Designing a nanobody against a Streptomycetaceae regulatory protein

This site asks a binder to cover hydrophobic side chains while accommodating nearby glutamates and backbone groups that would otherwise hydrogen-bond to water. It consists mostly of loops on a regulatory protein from Streptomycetaceae. All structures, gains and losses described here are computed, not measured.

The target sequence is: MAKPFARVDVSESLFMIATLPVPKVKNQETGEVATDRATGAAMYIVNLLETSGGQAQVLKITVAEPGLPEGLAPGMTVRPVKLIASPWANVFGDQVNSGLSYRAEGLELVK

The starting nanobody is: DVQLQASGGGSVQAGGSLRLSCVASQNKISNYPMGWYRQVPGSQRERVALIFKYGTNYAGSVEGRFTISRDNAKNSIYLQMNNLKPEDSAVYYCRAWGGGDYWGQGTQVTVSS

Predicted starting complex, target first:
């Protein structure tokens, strides 16, 4: 069953690495690292500062290890490849919490 | 599949040091997150240290005393354990996330008062 998603237009944006990329932790108590179901590759969390048209935000993006260049560090300018937003929602009692999760195929260094 | 073989456990007195080794039997490990876990009987395994592409992470209880490192030429990670305390006594396991989620067999560390 296909899950809904949207492709994110990044053509008008600049992205900078805000924090050191780290393995995505699936279970904080065990430290279990999330992996890509199809390939088994470790997943990373990358926080990017996006700027566009005088506006800025921090995006938290999930990227599998093969899509990440060596030596990434805060302050480097990158561009996400095939950035996808997926909606999520949880129901707890009478409340609905919702948002977007972000995943990219990779990051490219911008010269 | 990655096969992991841990070694270097033993008995030491409090304040002593040990160095654990974990050898991966195949494939490139240079980009895999790897780590050390420990377990006392009756408890769940707890993360001790993690090494990954861009850095390391430690449990608070061992930070400053334990150091994880990687030697890609030898397909190995290490855990240097200094200033050991009796509460560090446990079976230590190495773990890797590369093409799957793999565990090594444990190596016993016993720290006496």
């Amino acid at each position: 069953m296909a899950k809904p998603f949207a492709r994110v237009d990044v053509s008008e944006s600049l992205f900078m690495i805000a924090t050191l990329p780290v393995p995505k932790v699936k279970n904080q108590e065990t430290g279990e690292v999330a992996t890509d179901r199809a390939t088994g590759a470790a997943m990373y969390i990358v926080n990017l500062l996006e700027t566009s048209g005088g506006q800025a935000q921090v995006l938290k993006i999930t990227v599998a290890e093969p899509g990440l260049p060596e030596g990434l560090a805060p302050g480097m300018t990158v561009r996400p490849v095939k950035l996808i937003a997926s909606p999520w929602a949880n129901v707890f009692g009478d409340q609905v919490n919702s948002g977007l999760s972000y995943r990219a195929e990779g990051l490219e260094l911008v010269k | 599949d990655v096969q992991l073989q841990a070694s270097g456990g033993g008995s030491v007195q409090a304040g002593g040091s040990l160095r654990l080794s974990c050898v991966a039997s195949q494939n490139k490990i240079s980009n895999y997150p790897m780590g050390w876990y420990r377990q006392v009987p009756g408890s769940q395994r707890e993360r001790v240290a993690l090494i990954f592409k861009y850095g390391t992470n430690y449990a608070g209880s061992v930070e400053g005393r334990f150091t994880i490192s990687r030697d890609n030429a030898k397909n190995s990670i290490y855990l240097q354990m200094n200033n050991l305390k009796p509460e560090d006594s446990a079976v230590y396991y190495c773990r890797a996330w590369g093409g799957g989620d793999y565990w090594g067999q444990g190596t016993q560390v016993t720290v006496s008062s």

Numbering runs sequentially along each chain, not by an antibody scheme. Every replacement is in the binder, and each design is built from and compared with the running best, initially the starting nanobody.

Assuming the binder acquires W97L in CDR3, the complex is predicted to be less stable. The tryptophan rests against target V33 and T35, and a smaller leucine plausibly covers them less well. The variant has no reliable pose, so its own contacts are unknown.

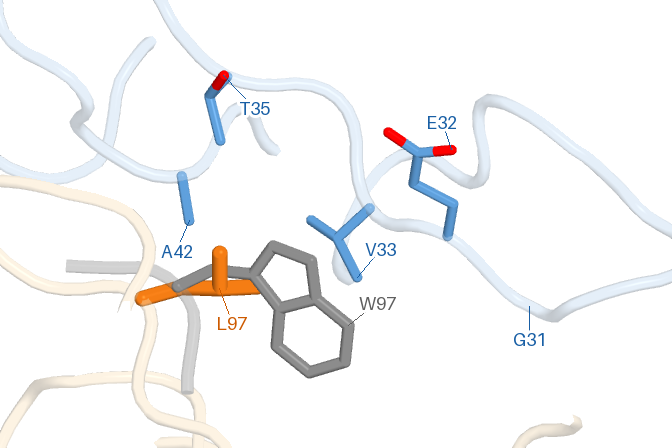
W97L near target V33, T35 and A42, with the old side chain in gray, the new one in orange and target residues in blue. Each close-up shows one of several predicted models, with close polar atoms joined by dashes; the text follows the consensus of the predictions, so the two can differ.

If the binder undergoes F52W/Y54S in CDR2, the complex is expected to form far less readily. Binder F52 lies on target V22 and P23, while binder Y54 sits among target L20, P21, Y44, L68 and L72 and hydrogen-bonds to the P69 backbone. One ring grows and the other disappears. The design cannot be placed confidently, and the two effects cannot be separated.

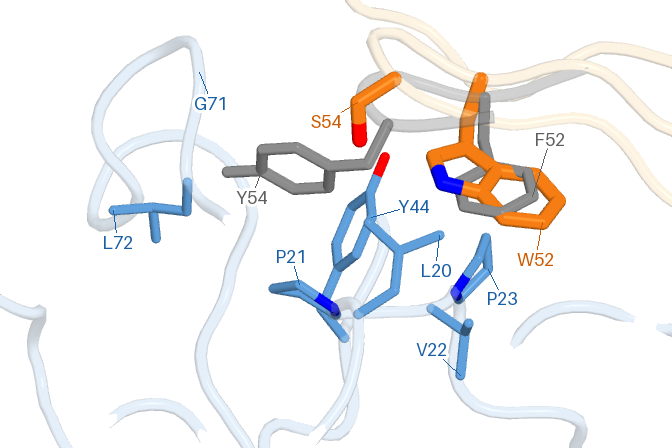
F52W/Y54S laid onto the earlier design's pose, near target L20, V22, P23, Y44 and L72.

Benchmarked against the running best, Y54V ranks far lower for predicted binding. Valine is hydrophobic, but it is short and branches close to the backbone, so it probably cannot span the target patch that tyrosine covers. No dependable pose emerges.

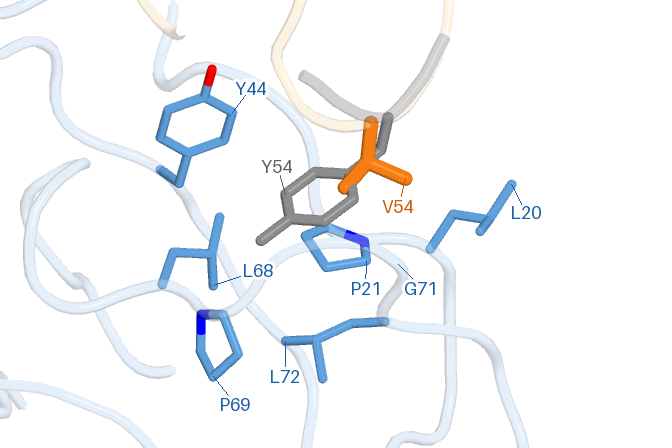
Y54V among target L20, P21, Y44, L68 and L72.

Scored Y54L/R95L. Predicted verdict: a large loss. Leucine reaches farther than valine but still lacks a flat ring, and the CDR3 replacement removes an arginine that lies against target E32. Either could matter, and the modelled complex is too uncertain to help.

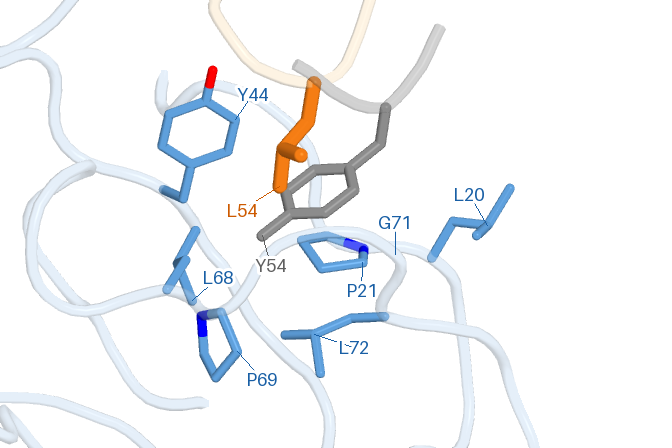
Y54L among target L20, P21, Y44, L68 and L72.

With K53I in CDR2, the complex is predicted to be much less stable. The lysine makes a salt bridge with target E65, hydrogen-bonds to the L68 backbone and lies against Y44 and E70, while its own backbone bonds to target Y44. Isoleucine yields no trustworthy pose, plausibly because its side chain offers this acidic region neither a charge nor a hydrogen-bond donor.

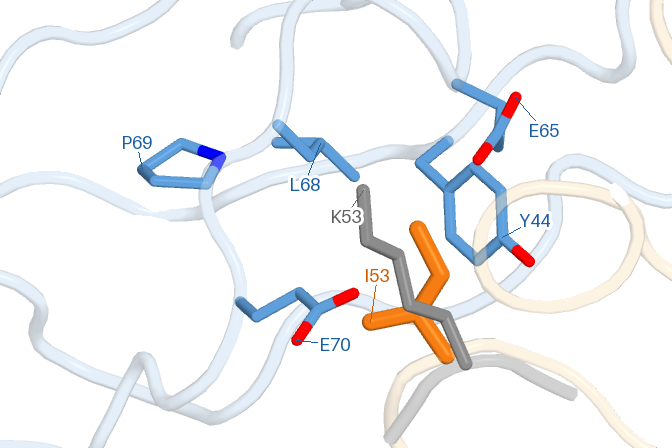
K53I beside target Y44, E65, L68 and E70.

If the binder undergoes Y54F, the complex is expected to form more readily. The hydrogen bond to target P69 goes, but the ring keeps its packing partners and also meets target G71. Nearby, binder F52 gains contact with target L20, and binder K53 bonds to the target E65 backbone. Burying a hydroxyl means stripping away its water, and the old bond may not have repaid that cost. Y54F is carried forward.

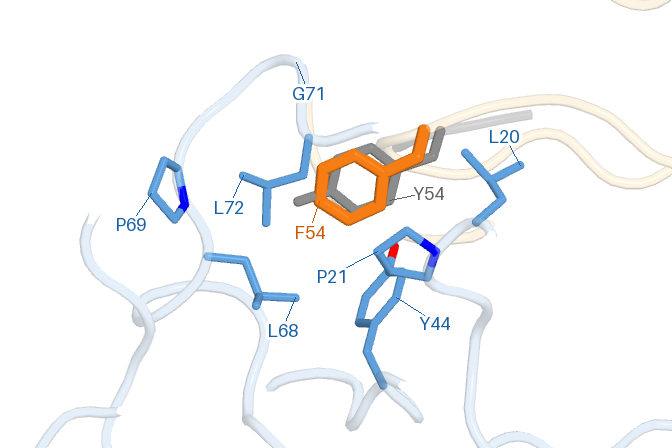
Y54F among target L20, P21, Y44, L68, P69, G71 and L72.

Against this new running best, K53R ranks far lower for predicted binding. Arginine forms salt bridges with both target E65 and E70 and bonds to the L68 and P69 backbones, but gives up target Y44. Binder P33 also leaves target P23, and binder F52 leaves target L20. The lost fit seems to outweigh the added charge pairing, which includes a bridge from binder R95 to target E32.

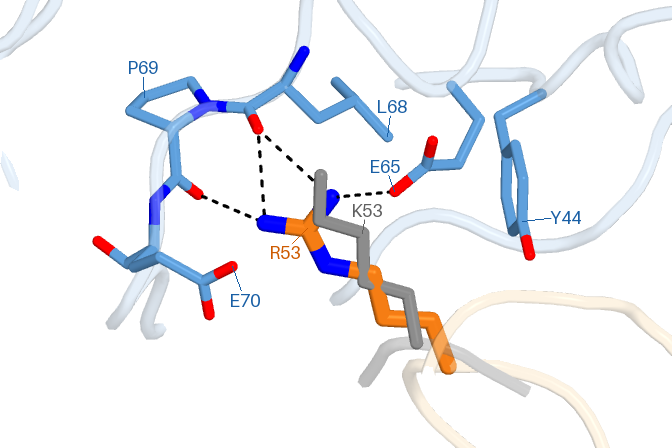
K53R beside target Y44, E65, L68, P69 and E70.

Scored K53E. Computed verdict: a large loss. A carboxylate replaces the amine that pairs with target E65 and sits near E70. Repulsion is the natural inference, although there is no credible pose to check it against.

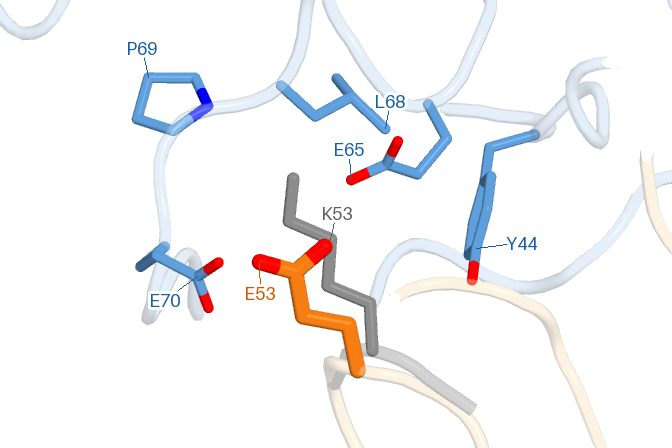
K53E laid onto the earlier design's pose, near target Y44, E65 and E70.

Assuming the binder acquires S30K/G98K, in CDR1 and CDR3, the complex is predicted to be more stable. Position 30 goes from no persistent contact to grazing target E70, and position 98 only brushes target G40 before and after. These contacts do not explain the gain. Added positive charge may attract the site's glutamates from a distance, but neither lysine can be credited alone. Both join Y54F in the running best.

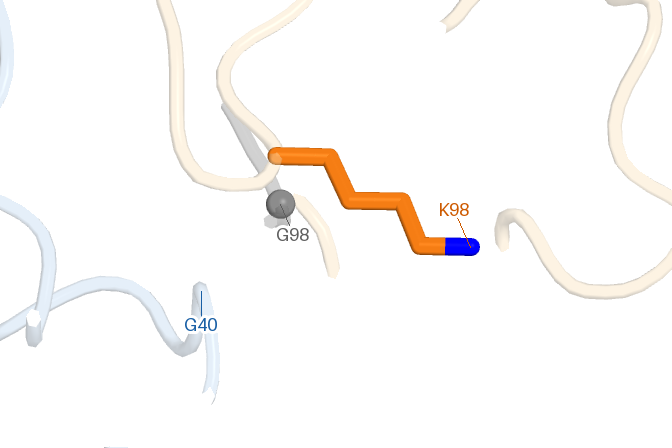
G98K near target G40.

If this binder undergoes K53R, the complex is expected to form less readily. Arginine keeps the salt bridge to target E65 and the backbone bond to Y44, but the nanobody shifts. Binder P33 and F52 pick up target V33, while P33 loses target P23 and F52 loses target L20 and V22. The bulkier guanidinium group apparently fits only at its neighbors' expense.

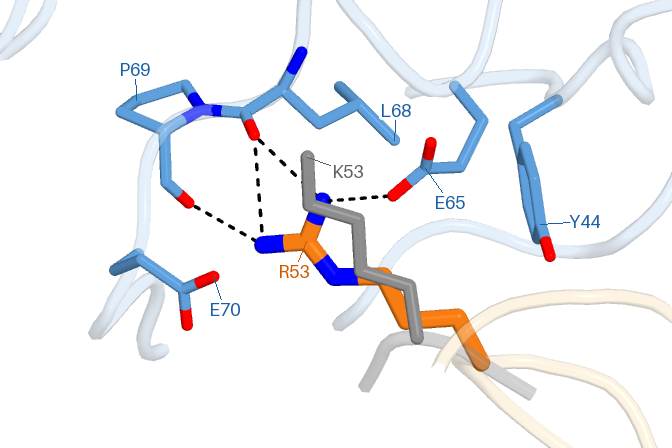
K53R near target Y44, E65, L68 and P69.

Benchmarked against the running best, D101L in CDR3 ranks far lower for predicted binding. Removing an acid near target E32 might seem helpful, but aspartate and leucine both make only glancing contact with it. The contacts leave this loss unexplained.

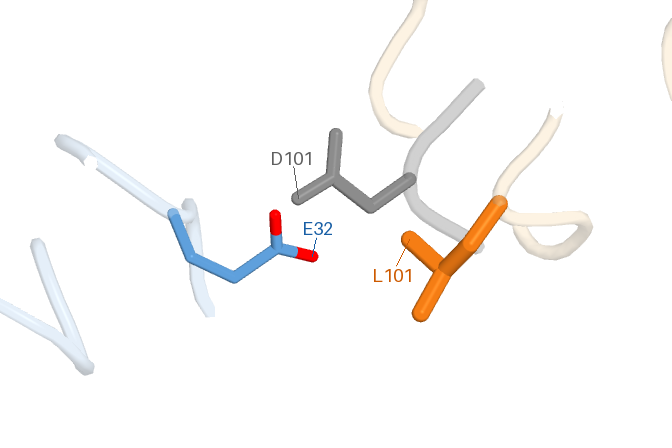
D101L near target E32.

Scored K53R/D101L. Predicted verdict: a large loss. Arginine retains the bridge to target E65, while leucine finds no lasting partner. The pose moves, again pulling binder P33 from target P23 and binder F52 from target L20 and V22. Each replacement is unfavorable alone, and neither rescues the other.

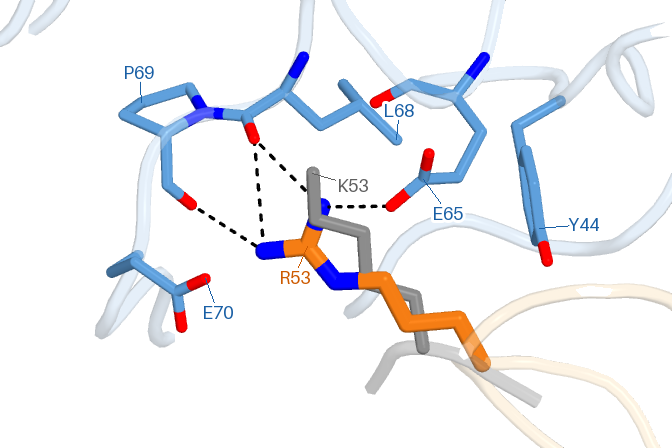
K53R with target Y44, E65, L68 and P69.

Assuming the binder acquires K53R/W97Q, the modelled complex is less stable. Glutamine stays against target V33 and adds a hydrogen bond to its backbone, and binder K30 gains a salt bridge to target E70. Arginine still pairs with target E65, but binder N31 loses its hydrogen bond there, and the same packing on target P23 and L20 is lost again. Since K53R alone also loses, the glutamine's contribution is unclear.

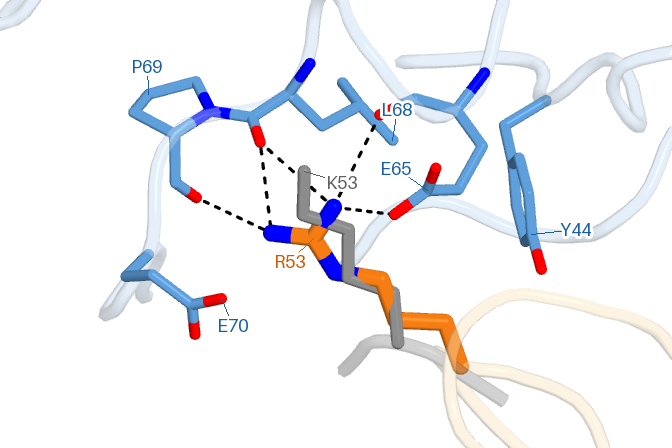
K53R alongside target Y44, E65, L68 and E70.

If the binder undergoes F54L, the complex is expected to form far less readily. Phenylalanine nestles among target L20, P21, Y44, L68 and L72, whereas the leucine design has no reliable placement. Together with the valine result, this suggests that the patch needs the breadth of an aromatic ring as well as its hydrophobicity.

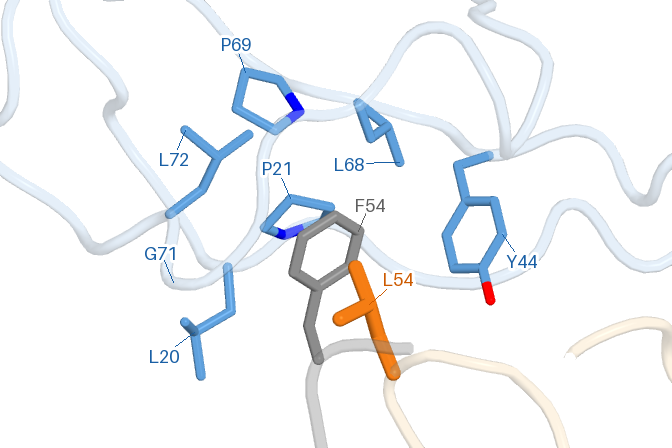
F54L among target L20, P21, Y44, L68 and L72.

Compared with the running best, F52V/W97I ranks far lower for predicted binding. Binder F52 covers target L20, V22, P23 and Y44, and binder W97 covers target V33. Shrinking both rings to branched aliphatic groups may remove packing without offering anything in exchange. The pose is uncertain, and neither replacement is tested alone.

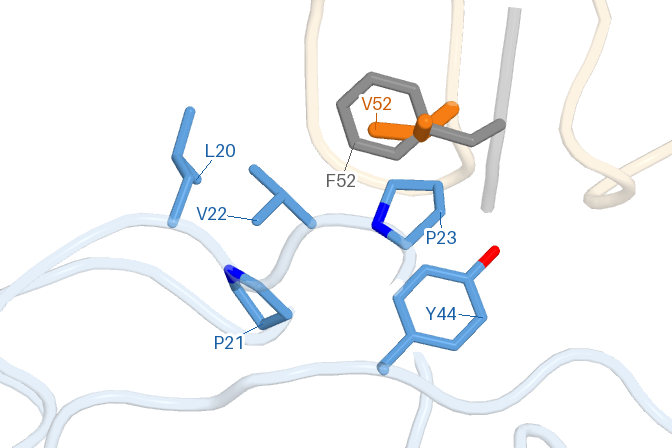
F52V beside target L20, V22, P23 and Y44.

Scored R95W. Computed verdict: a large loss. In the running best, this arginine hydrogen-bonds to the backbone of target T30. A rigid, neutral indole probably suits that polar loop, which also carries target E32, less well than a flexible cation does. The variant settles into no convincing pose.

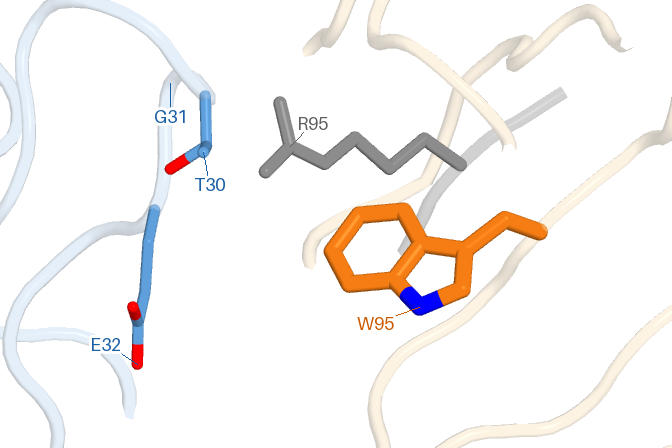
R95W near target T30, G31 and E32.

With G99D in CDR3, the complex is predicted to be much less stable. Glycine makes a backbone-to-backbone hydrogen bond with target G40, which aspartate merely skims. The loop may need glycine's small size or conformational freedom to come that close. A new bond from binder N31 to target E70 does not compensate.

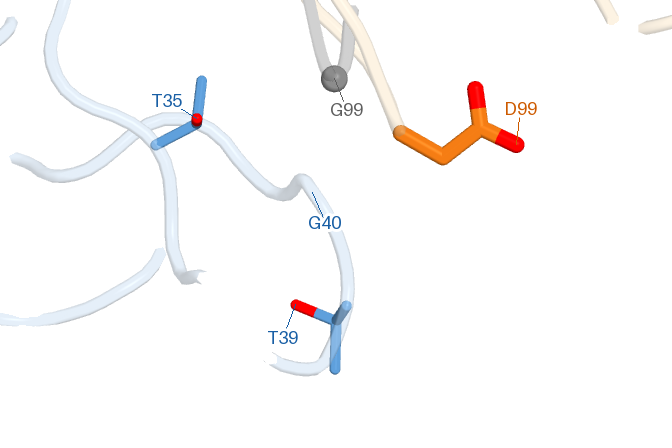
G99D near target T35, T39 and G40.

If the binder undergoes F52D, the complex is expected to form more readily. Aspartate gives up the ring's contacts with target L20, V22 and P23, but stays against Y44 and hydrogen-bonds to it. The nanobody repositions, with binder P33 moving from target P23 onto Y44 and E65, and binder N31 switching from target E65 to E70. A carboxylate is a good partner for a tyrosine hydroxyl, though the gain may belong to the whole rearrangement. F52D is kept.

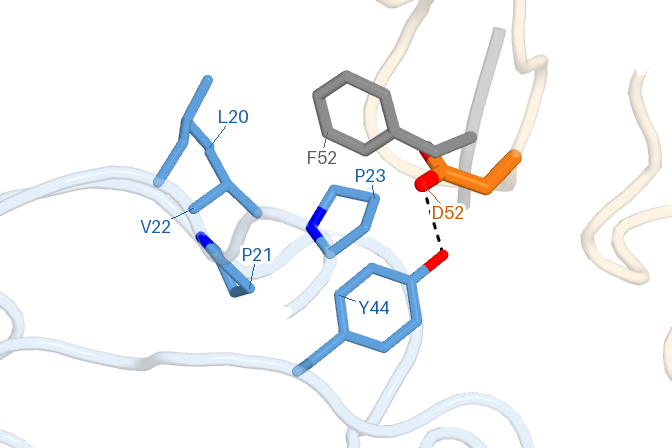
F52D beside target L20, V22, P23 and Y44.

The best design overall is S30K/F52D/Y54F/G98K. It ranks far above the start for predicted binding, and its interface is modelled with confidence.

Its sequence is: DVQLQASGGGSVQAGGSLRLSCVASQNKIKNYPMGWYRQVPGSQRERVALIDKFGTNYAGSVEGRFTISRDNAKNSIYLQMNNLKPEDSAVYYCRAWKGGDYWGQGTQVTVSS

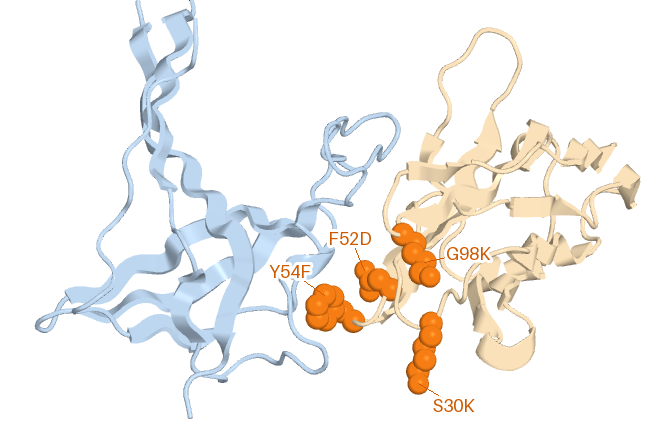
The whole final complex, with the target in pale blue, the binder in pale orange and side chains that differ from the start as orange spheres.

The predictions favor an interface built around CDR2. Binder position 54 does best with phenylalanine, whose ring lies against target P21, Y44, L68 and L72. Position 53 favors lysine, paired with target E65 and bonded to the L68 backbone. Position 52 does better with an aspartate bonded to target Y44 than with the original ring.

In CDR3, the predictions favor keeping R95, which ends up paired with target E32, and W97, which covers target V33 and A42. Both also hydrogen-bond to target T35. Binder G99 and D101 are worth retaining, though each faces only one alternative, and lysines at binder positions 30 and 98 help as a pair. Framework residues Q44, E46 and R47 meet target T30 in the final model, but their importance is untested.

The changes to avoid, on these predictions, are aliphatic side chains at binder position 54, leucine at 97 or 101, tryptophan at 95, aspartate at 99, and isoleucine, glutamate or even arginine at 53. An extra salt bridge or hydrogen bond does not ensure better predicted binding here, so judge each replacement by what also happens to the packing around it.